# Lab Notebook: A Minibinder against an SDR Family Oxidoreductase

The target was an SDR family oxidoreductase from Actinomycetes, and the sequence shown may be one domain of it.

Target sequence: MLAQGSGAIVNMSSGAGLIGVPGYSGYAATKAAEIAMTKSSALEAAPHGVRVNAVCPGLVDTPMIAALDADQRKSLGAAHPLGRIARAEEIADAVVWLCSDKASFVTGIALPVDGCYTVP

Starting binder, the first reference: HLYYFFMRNVIKKVSESIREGRSIVFVTFDFDDDFDFDIEEAILRKLRKNVDSDTEIIVSFSFDDDDDDD

Co-folded model of the target and the binder:
């Protein structure tokens, strides 16, 4: 019989799904639900050889963020222990890894990609 | 909830593809935040460079505007 292919699912969540964020309880609730569904989906998908994971970014440097003044950008960067916000490519690299065969035994996780933002 | 039905359908599609001997990666967004478009573009670009040409890549964007007044 033909060899089975490979399948990976990555759900985009947020650091707001992992820790509390004042003023954003509805957003945080949605992102926490995505993490919970990732875990349940991973259990349901595993018998089919399908892996399911979530990525939880910190703040990402986008045109909207780039338009902020220097003091605001400095404050946002300082909130991350690595001293800066993420590039979109850094989030994408984590997603690509989770989709790859190098993550073949990784399923059901919520992976923070956030420069230690969610680490107390 | 809508996530429950959505995820069941995604798992079904991925499972069917791999039983047919095909490889598939599926990335989902459920954001009401503009930030995701830059992330989505980077993901697509990097996946196309890093998966076999036979691998199906699906990026599904579930945007909440469907129920908004606009």
């Amino acid at each position: 019989m033909l060899a089975q292919g490979s399948g990976a699912i990555v759900n985009m969540s947020s650091g707001a799904g992992l820790i509390g964020v004042p003023g954003y309880s509805g957003y945080a609730a949605t992102k926490a639900a995505e993490i919970a569904m990732t875990k349940s989906s991973a259990l349901e998908a595993a018998p089919h050889g399908v892996r399911v994971n979530a990525v939880c970014p910190g703040l990402v440097d986008t045109p909207m963020i780039a338009a902020l003044d220097a003091d605001q950008r400095k404050s946002l960067g300082a909130a991350h222990p690595l001293g800066r916000i993420a590039r979109a490519e850094e989030i994408a690299d984590a997603v690509v890894w989770l989709c790859s065969d190098k993550a073949s035994f990784v399923t059901g996780i919520a992976l923070p990609v956030d420069g230690c933002y969610t680490v107390p | 909830h809508l996530y429950y039905f959505f995820m069941r359908n995604v798992i079904k599609k991925v499972s069917e593809s791999i039983r047919e001997g095909r490889s598939i990666v599926f990335v989902t967004f459920d954001f009401d935040d503009d930030f995701d478009f830059d992330i989505e573009e980077a993901i697509l670009r990097k996946l196309r460079k890093n998966v076999d040409s036979d691998t199906e890549i699906i990026v599904s964007f579930s945007f909440d505007d469907d129920d908004d007044d606009d």

Every structure here was computed, and so was every binding effect; none of it was measured.

## Helix 1 and Strand 1

Annotation for the binder: Ile11Ala/Ile24Leu/Asp38Asn was predicted to make it bind the target much worse. On helix 1, Ile11 had rested against the target's Ser41 and Ala45, and Ala11 reached neither. Leu24, on strand 1, kept the backbone hydrogen bonds to the target's Ser6 and Ala8, and Asn38, on helix 2, stayed at the margin near Pro63 and Ala88, as Asp38 had. The likeliest weakness was alanine's small side chain, too short to fill the space isoleucine had occupied. The reference stayed as it was.

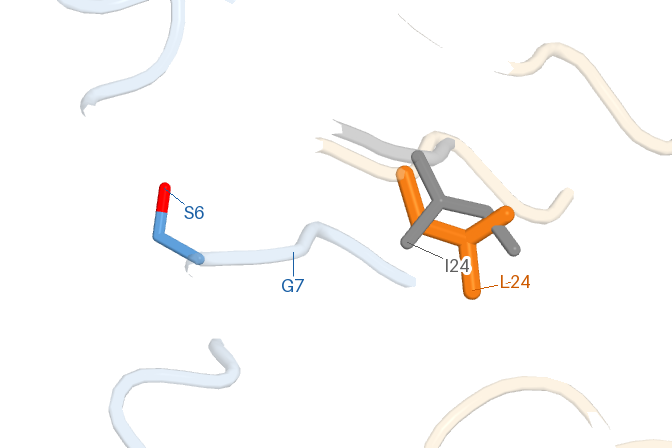
Close-up of Ile24Leu beside the target's Ser6 and Gly7, with the old side chain in gray, the new one in orange and the target's residues in blue. In every panel, a dashed line is a polar contact in that particular model; some don't hold up in repeat predictions, and the text doesn't count them.

Given Ile24Pro/Phe26Ile/Asp34Ser, the model expected binding that was greatly diminished. Strand 1 pairs with a target strand through its backbone. Pro24 kept the bond to the target's Ala8 but lost the one to Ser6, while Ile26 kept its backbone pairing and gave up the contact Phe26 had made with the target's Ile9. In the loop, Ser34 no longer met the target's Met64. Proline has no backbone N–H to offer, which probably cost the strand some of its pairing. The reference was unchanged.

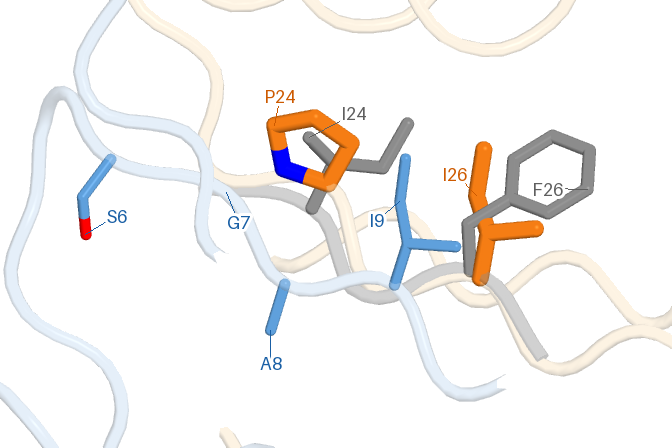
Close-up of Ile24Pro and Phe26Ile, with the target's Ser6, Gly7, Ala8 and Ile9.

Model output for Val10Lys/Arg19Thr/Phe31Val: strongly impaired binding to the target. Val10, on helix 1, had packed against the target's Ile9, and Lys10 only grazed it. Arg19, farther along the same helix, had been a marginal neighbor of the target's Gln4 and His48, and Thr19 touched nothing. Residue 31, in a loop, was free of the target before and after. A plausible reason is that lysine's charge sat poorly against a greasy isoleucine. None of the three was kept.

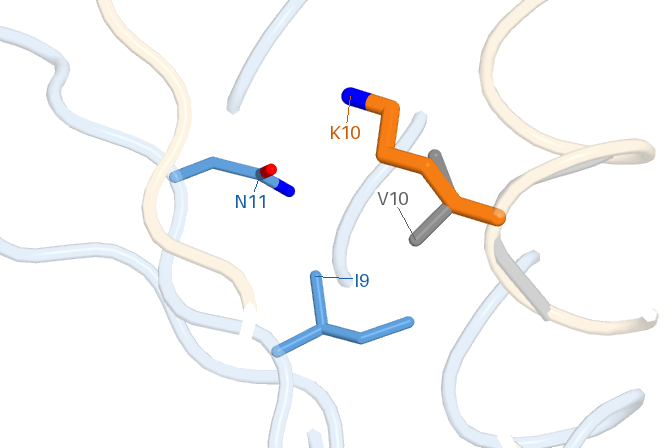
Close-up of Val10Lys, with the target's Ile9 and Asn11.

## Strand 1, Tyr3 and Helix 2

For Ile24Val/Asp32Lys/Arg45Gln, predicted binding to the target was lower. Val24 preserved both backbone hydrogen bonds, to the target's Ser6 and Ala8, and Lys32 lay in a loop clear of the target, as Asp32 had. On helix 2, Gln45 carried no charge and lost the salt bridge Arg45 had formed with the target's Glu89. Binder Ser23 also lost its side-chain bond to the backbone of Ser6. These contacts alone do not settle which replacement did the harm. The reference stood.

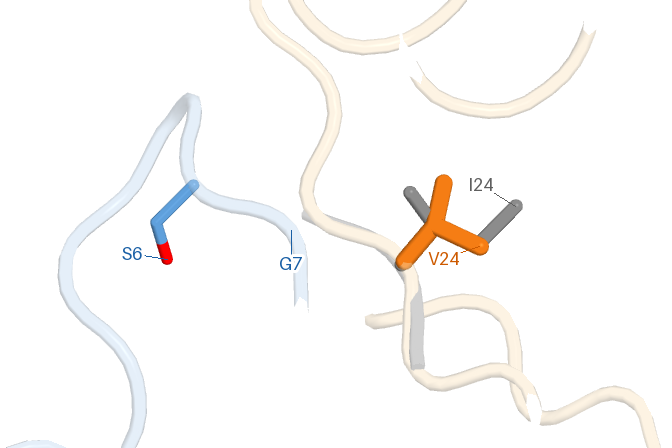
Close-up of Ile24Val, with the target's Ser6 and Gly7.

With Tyr3Phe/Ile11Val/Asp38Ser introduced, the model saw steady binding. Near the start of helix 1, Phe3 kept its hold on the target's Glu34 and exchanged Thr30 for Met37. Val11 kept Ala45 but let go of Ser41, and Ser38 remained a marginal neighbor of Pro63 and Ala88. The changes were mild in character: residue 3 stayed aromatic and residue 11 stayed hydrophobic, which may be why the prediction barely moved. With no gain, the reference was retained.

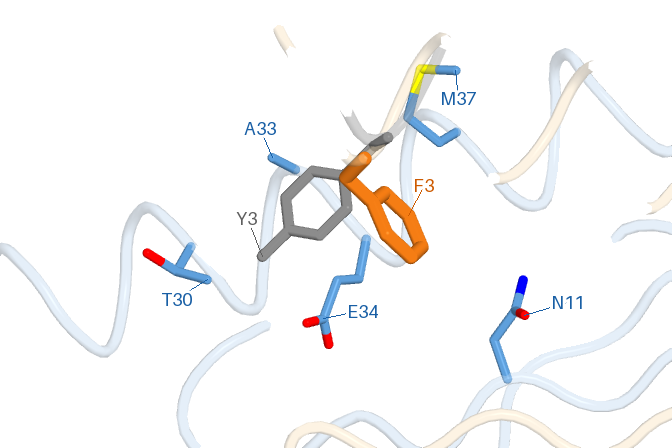
Close-up of Tyr3Phe, with the target's Asn11, Thr30, Ala33, Glu34 and Met37.

The sequence containing Tyr3Met/Ile39Thr/Ile43Leu was predicted to bind the target more loosely. Met3 met the target's Met37 but dropped Thr30 and Glu34. On helix 2, Ile39 had packed against Val60 and Ile91 of the target, whereas Thr39 touched Ala88 instead. Leu43 held the same two neighbors as Ile43, Ala92 and Val95. Threonine is smaller and more polar than isoleucine, so it was probably a weaker partner for that hydrophobic patch, though the methionine may have contributed. The reference did not change.

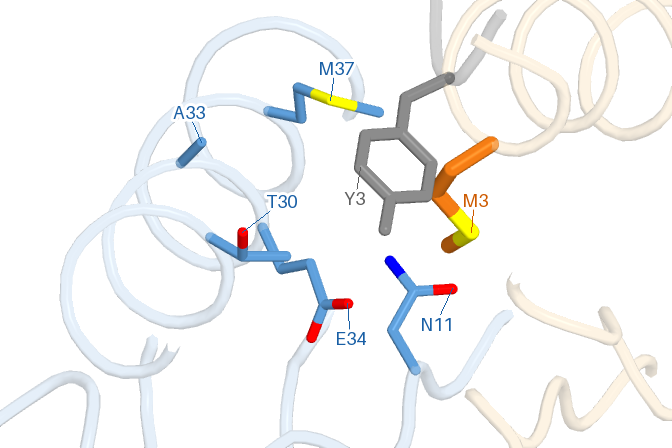
Close-up of Tyr3Met, with the target's Asn11, Thr30, Ala33, Glu34 and Met37.

## Strand 1 and Its Neighboring Loops

Annotation for the binder: Arg22Gln/Ser23Pro/Ile58Thr was predicted to make it bind the target worse. Ser23, at the start of strand 1, had hydrogen-bonded through its side chain to the target's Ser6, including that residue's backbone; Pro23 made only a glancing contact there. Gln22, in the loop just before, lost the slight contact Arg22 had with Gly5 and Ser6. Residue 58 lay away from the target throughout. Proline has no side-chain hydroxyl to replace serine's bonds, a probable part of the loss. All three replacements were dropped.

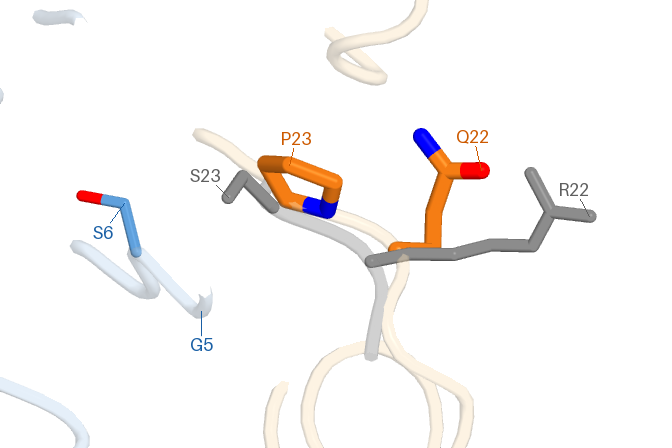
Close-up of Ser23Pro and Arg22Gln, with the target's Gly5 and Ser6.

Given Ser23Thr/Thr28Phe/Phe35Asp, the model expected binding that was greatly diminished. Thr23 still made side-chain hydrogen bonds, now to the backbone of the target's Ala3 and Gly5. Farther along strand 1, Phe28 kept the backbone pairing with Val10 and Met12 but lost the hydrogen bond between Thr28 and the target's Asn11. Asp35, in a loop, came to rest against Val60. Phenylalanine has no hydroxyl with which to replace the lost bond, a likely part of the cost. The reference held.

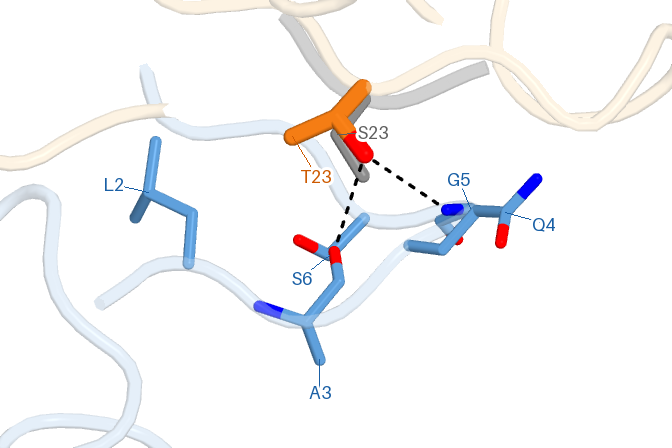
Close-up of Ser23Thr, with the target's Leu2, Ala3, Gln4, Gly5 and Ser6.

Model output for Met7Leu/Ile18Val/Val51Phe: improved binding to the target. On helix 1, Leu7 exchanged the target's Asn11 for Met37. Val18 lost its backbone bond to Gly5 and its contacts with Gln4 and Gly49, but kept Gly5 and Ser6 and added Val50. In the loop after helix 2, Val51 had touched nothing, whereas Phe51 covered Met1, Leu2, Cys99 and Ser100 of the target. That new hydrophobic surface probably helped, although the three replacements were never separated. All three were carried forward as the new reference.

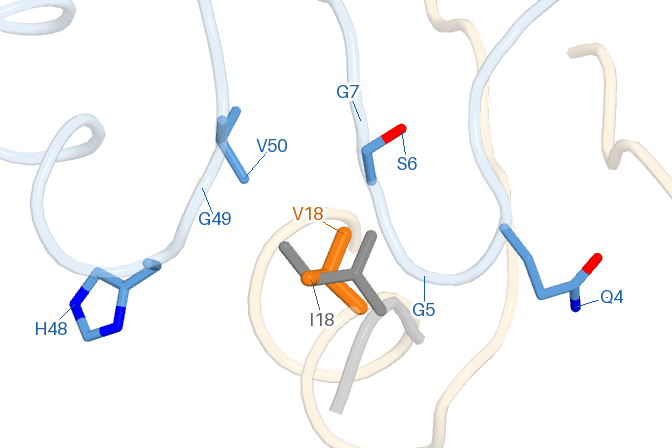
Close-up of Ile18Val, with the target's Gln4, Gly5, Ser6, Gly7, His48, Gly49 and Val50.

## Helix 2 and the Facing Hydrophobic Patch

For Val10Gln/Ala42Ile/Ile43Glu, predicted binding to the target was far lower. In the reference, Val10 packed against the target's Ile9, Ala42 against Ala88, and Ile43 against Met12, Ala92 and Val95. The model could not place this variant reliably on the target, so its new contacts cannot be read. Glutamate's charge would be expected to fit badly among the hydrophobic neighbors of residue 43, though the other two replacements may also have mattered. The reference was kept.

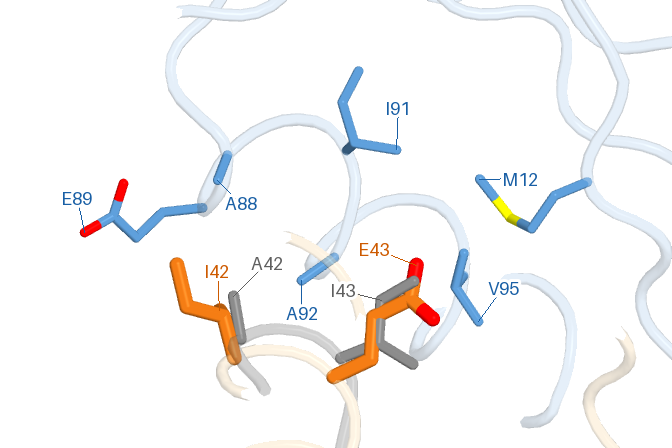
Close-up of Ile43Glu and Ala42Ile, with the target's Met12, Ala88, Glu89, Ile91, Ala92 and Val95.

With Ile24Asn/Phe26Met/Leu47Val introduced, the model saw much looser binding. Asn24 and Met26 both preserved the strand's backbone hydrogen bonds, so pairing at those positions was not what failed. On helix 2, Leu47 had packed against the target's Val96 and Cys99; Val47 only brushed Val96. Valine's shorter side chain offers less surface, a probable contributor, but the polar Asn24 and the non-aromatic Met26 cannot be ruled out. None of these replacements entered the reference.

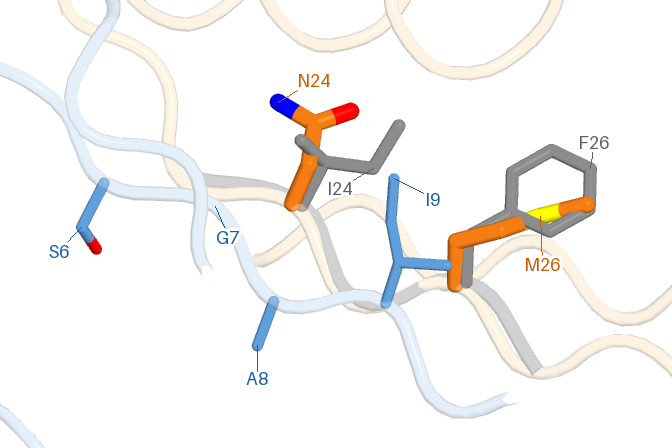
Close-up of Ile24Asn and Phe26Met, with the target's Ser6, Gly7, Ala8 and Ile9.

The sequence containing Asp34Phe/Phe35Leu/Leu47Gln was predicted to bind the target far more loosely. In the loop, Asp34 had hydrogen-bonded to the target's Tyr27, and Phe34 touched nothing. Leu35 left Met12 and Pro57, where Phe35 had packed, for Met64. On helix 2, Gln47 lost both Val96 and Cys99. A polar glutamine was probably a poor substitute for leucine beside those residues, though the loop changes may have added to the loss. The reference remained in place.

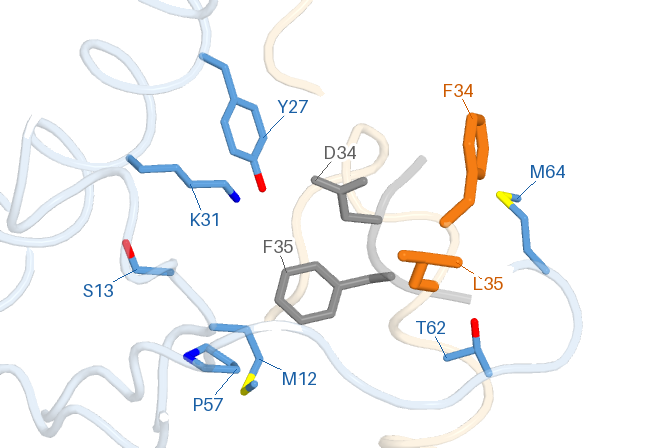
Close-up of Phe35Leu and Asp34Phe, with the target's Met12, Ser13, Tyr27, Lys31, Pro57, Thr62 and Met64.

## The Entry to Strand 1

Annotation for the binder: Arg22Gln/Ser23Lys/Phe26Tyr was predicted to make it bind the target better. Gln22 gained backbone hydrogen bonding with the target's Ser6. Lys23 gave up the side-chain bonds Ser23 had made to the backbone of Ala3 and Gly5, and merely skimmed Ser6. Tyr26 kept both the aromatic ring and the backbone pairing with the target's Ala8 and Val10. Phe51 meanwhile lost Met1 and Leu2. With contacts both gained and lost, the interface does not clearly explain the improvement. All three replacements joined the reference.

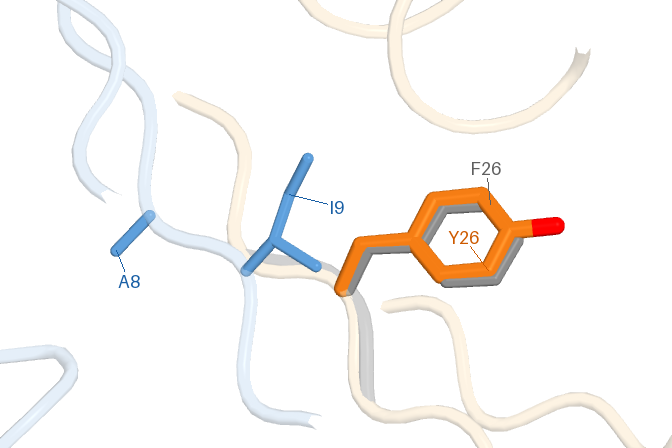
Close-up of Phe26Tyr, with the target's Ala8 and Ile9.

Given Gln22Trp/Val25Leu/Asp34Trp, the model expected diminished binding. Trp22 retained the backbone hydrogen bonding with the target's Ser6, and Leu25, on strand 1, still packed against Cys99 as Val25 had. Trp34 sat in its loop without touching the target, like Asp34 in this reference. Binder Asp30 even gained a salt bridge with the target's Lys31. Nothing in these contacts accounts for the loss. The reference was left alone.

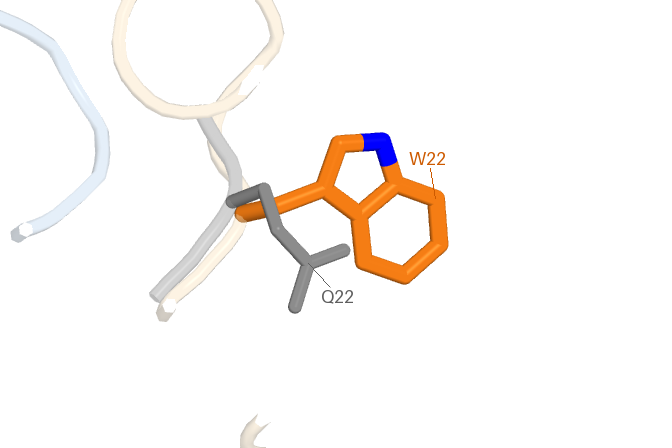
Close-up of Gln22Trp, with no target residue close enough to be drawn.

## Both Helices, Strand 1 and the Loop after Helix 2

Model output for Val14Tyr/Leu47Arg/Phe51Arg: strongly impaired binding to the target. Val14, on helix 1, had packed against the target's Ile9 and Val50; Leu47 against Val96 and Cys99; Phe51 against Cys99 and Ser100. No dependable placement emerged for the variant, so its replacement contacts are unknown. Two added positive charges in largely hydrophobic surroundings were a likely burden, but the bulkier Tyr14 was not tested apart from them. The reference was not altered.

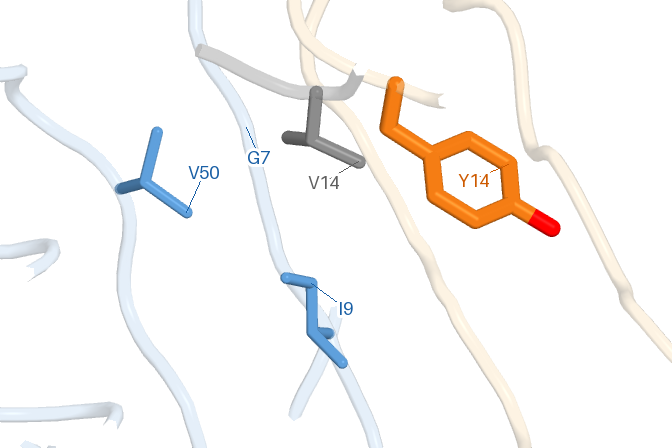
Close-up of Val14Tyr, with the variant laid onto the earlier design's pose and the target's Gly7, Ile9 and Val50 shown.

For Glu20Asp/Arg45Met/Lys46Arg, predicted binding to the target held steady. Asp20, on helix 1, came only marginally near the target's Ala3. On helix 2, Met45 lost the salt bridge to Glu89, while Arg46 kept its salt bridge to Asp93 and its packing on Glu89 and Ala92. Arginine carries the same positive charge as lysine, which probably explains why residue 46 tolerated the exchange. With no gain, the reference stayed.

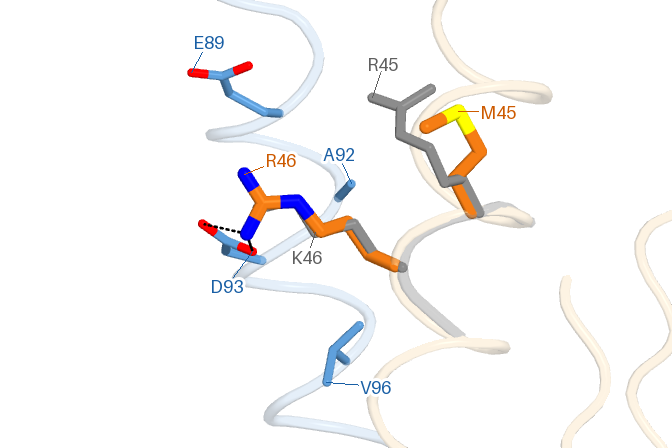
Close-up of Lys46Arg and Arg45Met, with the target's Glu89, Ala92, Asp93 and Val96.

With Ile11Val/Thr28Phe/Asp30Pro introduced, the model saw looser binding. Val11 moved from the target's Ser41 to Ala45. Phe28 kept its backbone pairing with Val10 and Met12 but again lost the hydrogen bond to Asn11. Pro30, near the end of strand 1, packed against Met12 and Glu34, and removed a negative charge that had sat close to Glu34's own. That apparent relief did not rescue the variant; the missing Thr28 hydroxyl was a likely cost. The reference was preserved.

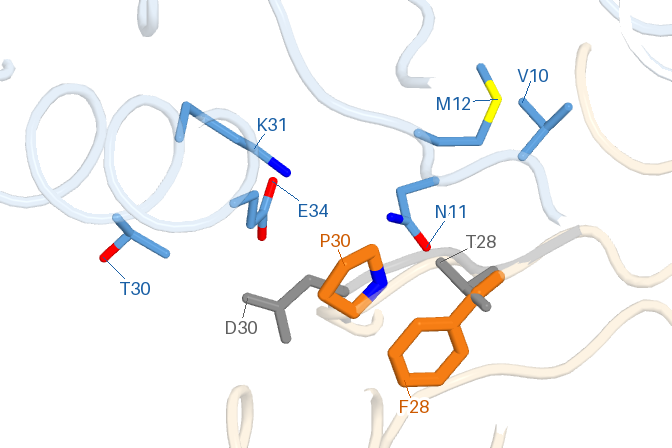
Close-up of Thr28Phe and Asp30Pro, with the target's Val10, Asn11, Met12, Thr30, Lys31 and Glu34.

The sequence containing Ser15Arg/Arg19Ser/Leu47Tyr was predicted to bind the target far more loosely. Arg15, on helix 1, kept its packing on the target's His48 and added a hydrogen bond to it. Residue 19 touched nothing in either form. Tyr47, however, lost both Val96 and Cys99. Tyrosine is larger and more polar than leucine, so it probably could not take leucine's place there, and the extra bond at His48 did not make up the difference. The replacements were set aside.

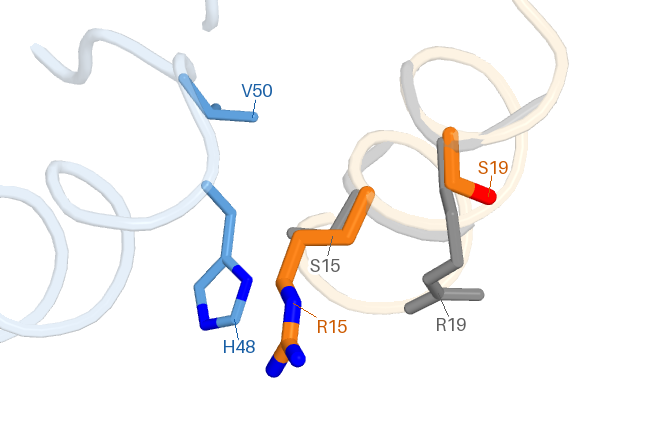
Close-up of Ser15Arg and Arg19Ser, with the target's His48 and Val50.

## The Final Design

The overall best was the reference carrying Met7Leu, Ile18Val, Val51Phe, Arg22Gln, Ser23Lys and Phe26Tyr, with predicted binding far stronger than the starting design's.

Final binder: HLYYFFLRNVIKKVSESVREGQKIVYVTFDFDDDFDFDIEEAILRKLRKNFDSDTEIIVSFSFDDDDDDD

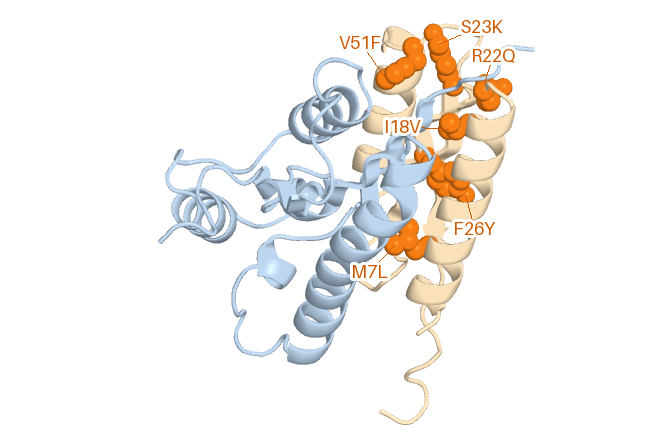
The whole final complex, with the target in pale blue, the binder in pale orange and the side chains that differ from the start as orange spheres.

## What This Target Wants from a Binder

The predictions favor a hydrophobic seam along helix 2. Leu47 is the clearest case: valine, glutamine, arginine and tyrosine each appeared there in a much weaker variant, always with other changes. Ile39 and Ile43 also face hydrophobic target residues, and a charge at 43 looks unwise. Position 46 wants a positive charge opposite Asp93. Arg45's salt bridge may be dispensable, since methionine there came with no predicted change, though glutamine appeared in a weaker variant.

On helix 1, the predictions favor compact hydrophobic side chains at 10, 11 and 14. Polar or charged replacements at 10 accompanied large losses, and valine at 11 looks safer than alanine. An aromatic residue suits position 3.

Strand 1 needs its backbone pairing, but pairing is not enough. Ile24 outlasted leucine, proline, valine and asparagine; position 26 favors an aromatic ring; and Thr28 is worth keeping for its bond to Asn11. Proline at 23 or 24 is best avoided. Lysine at 23 and glutamine at 22 came with a gain, though glutamine also appeared in a weaker variant beside Pro23.

In the loop after helix 2, a large hydrophobic residue such as Phe51 is favored over arginine. Because every variant combined three replacements, these remain leanings, best tested one position at a time.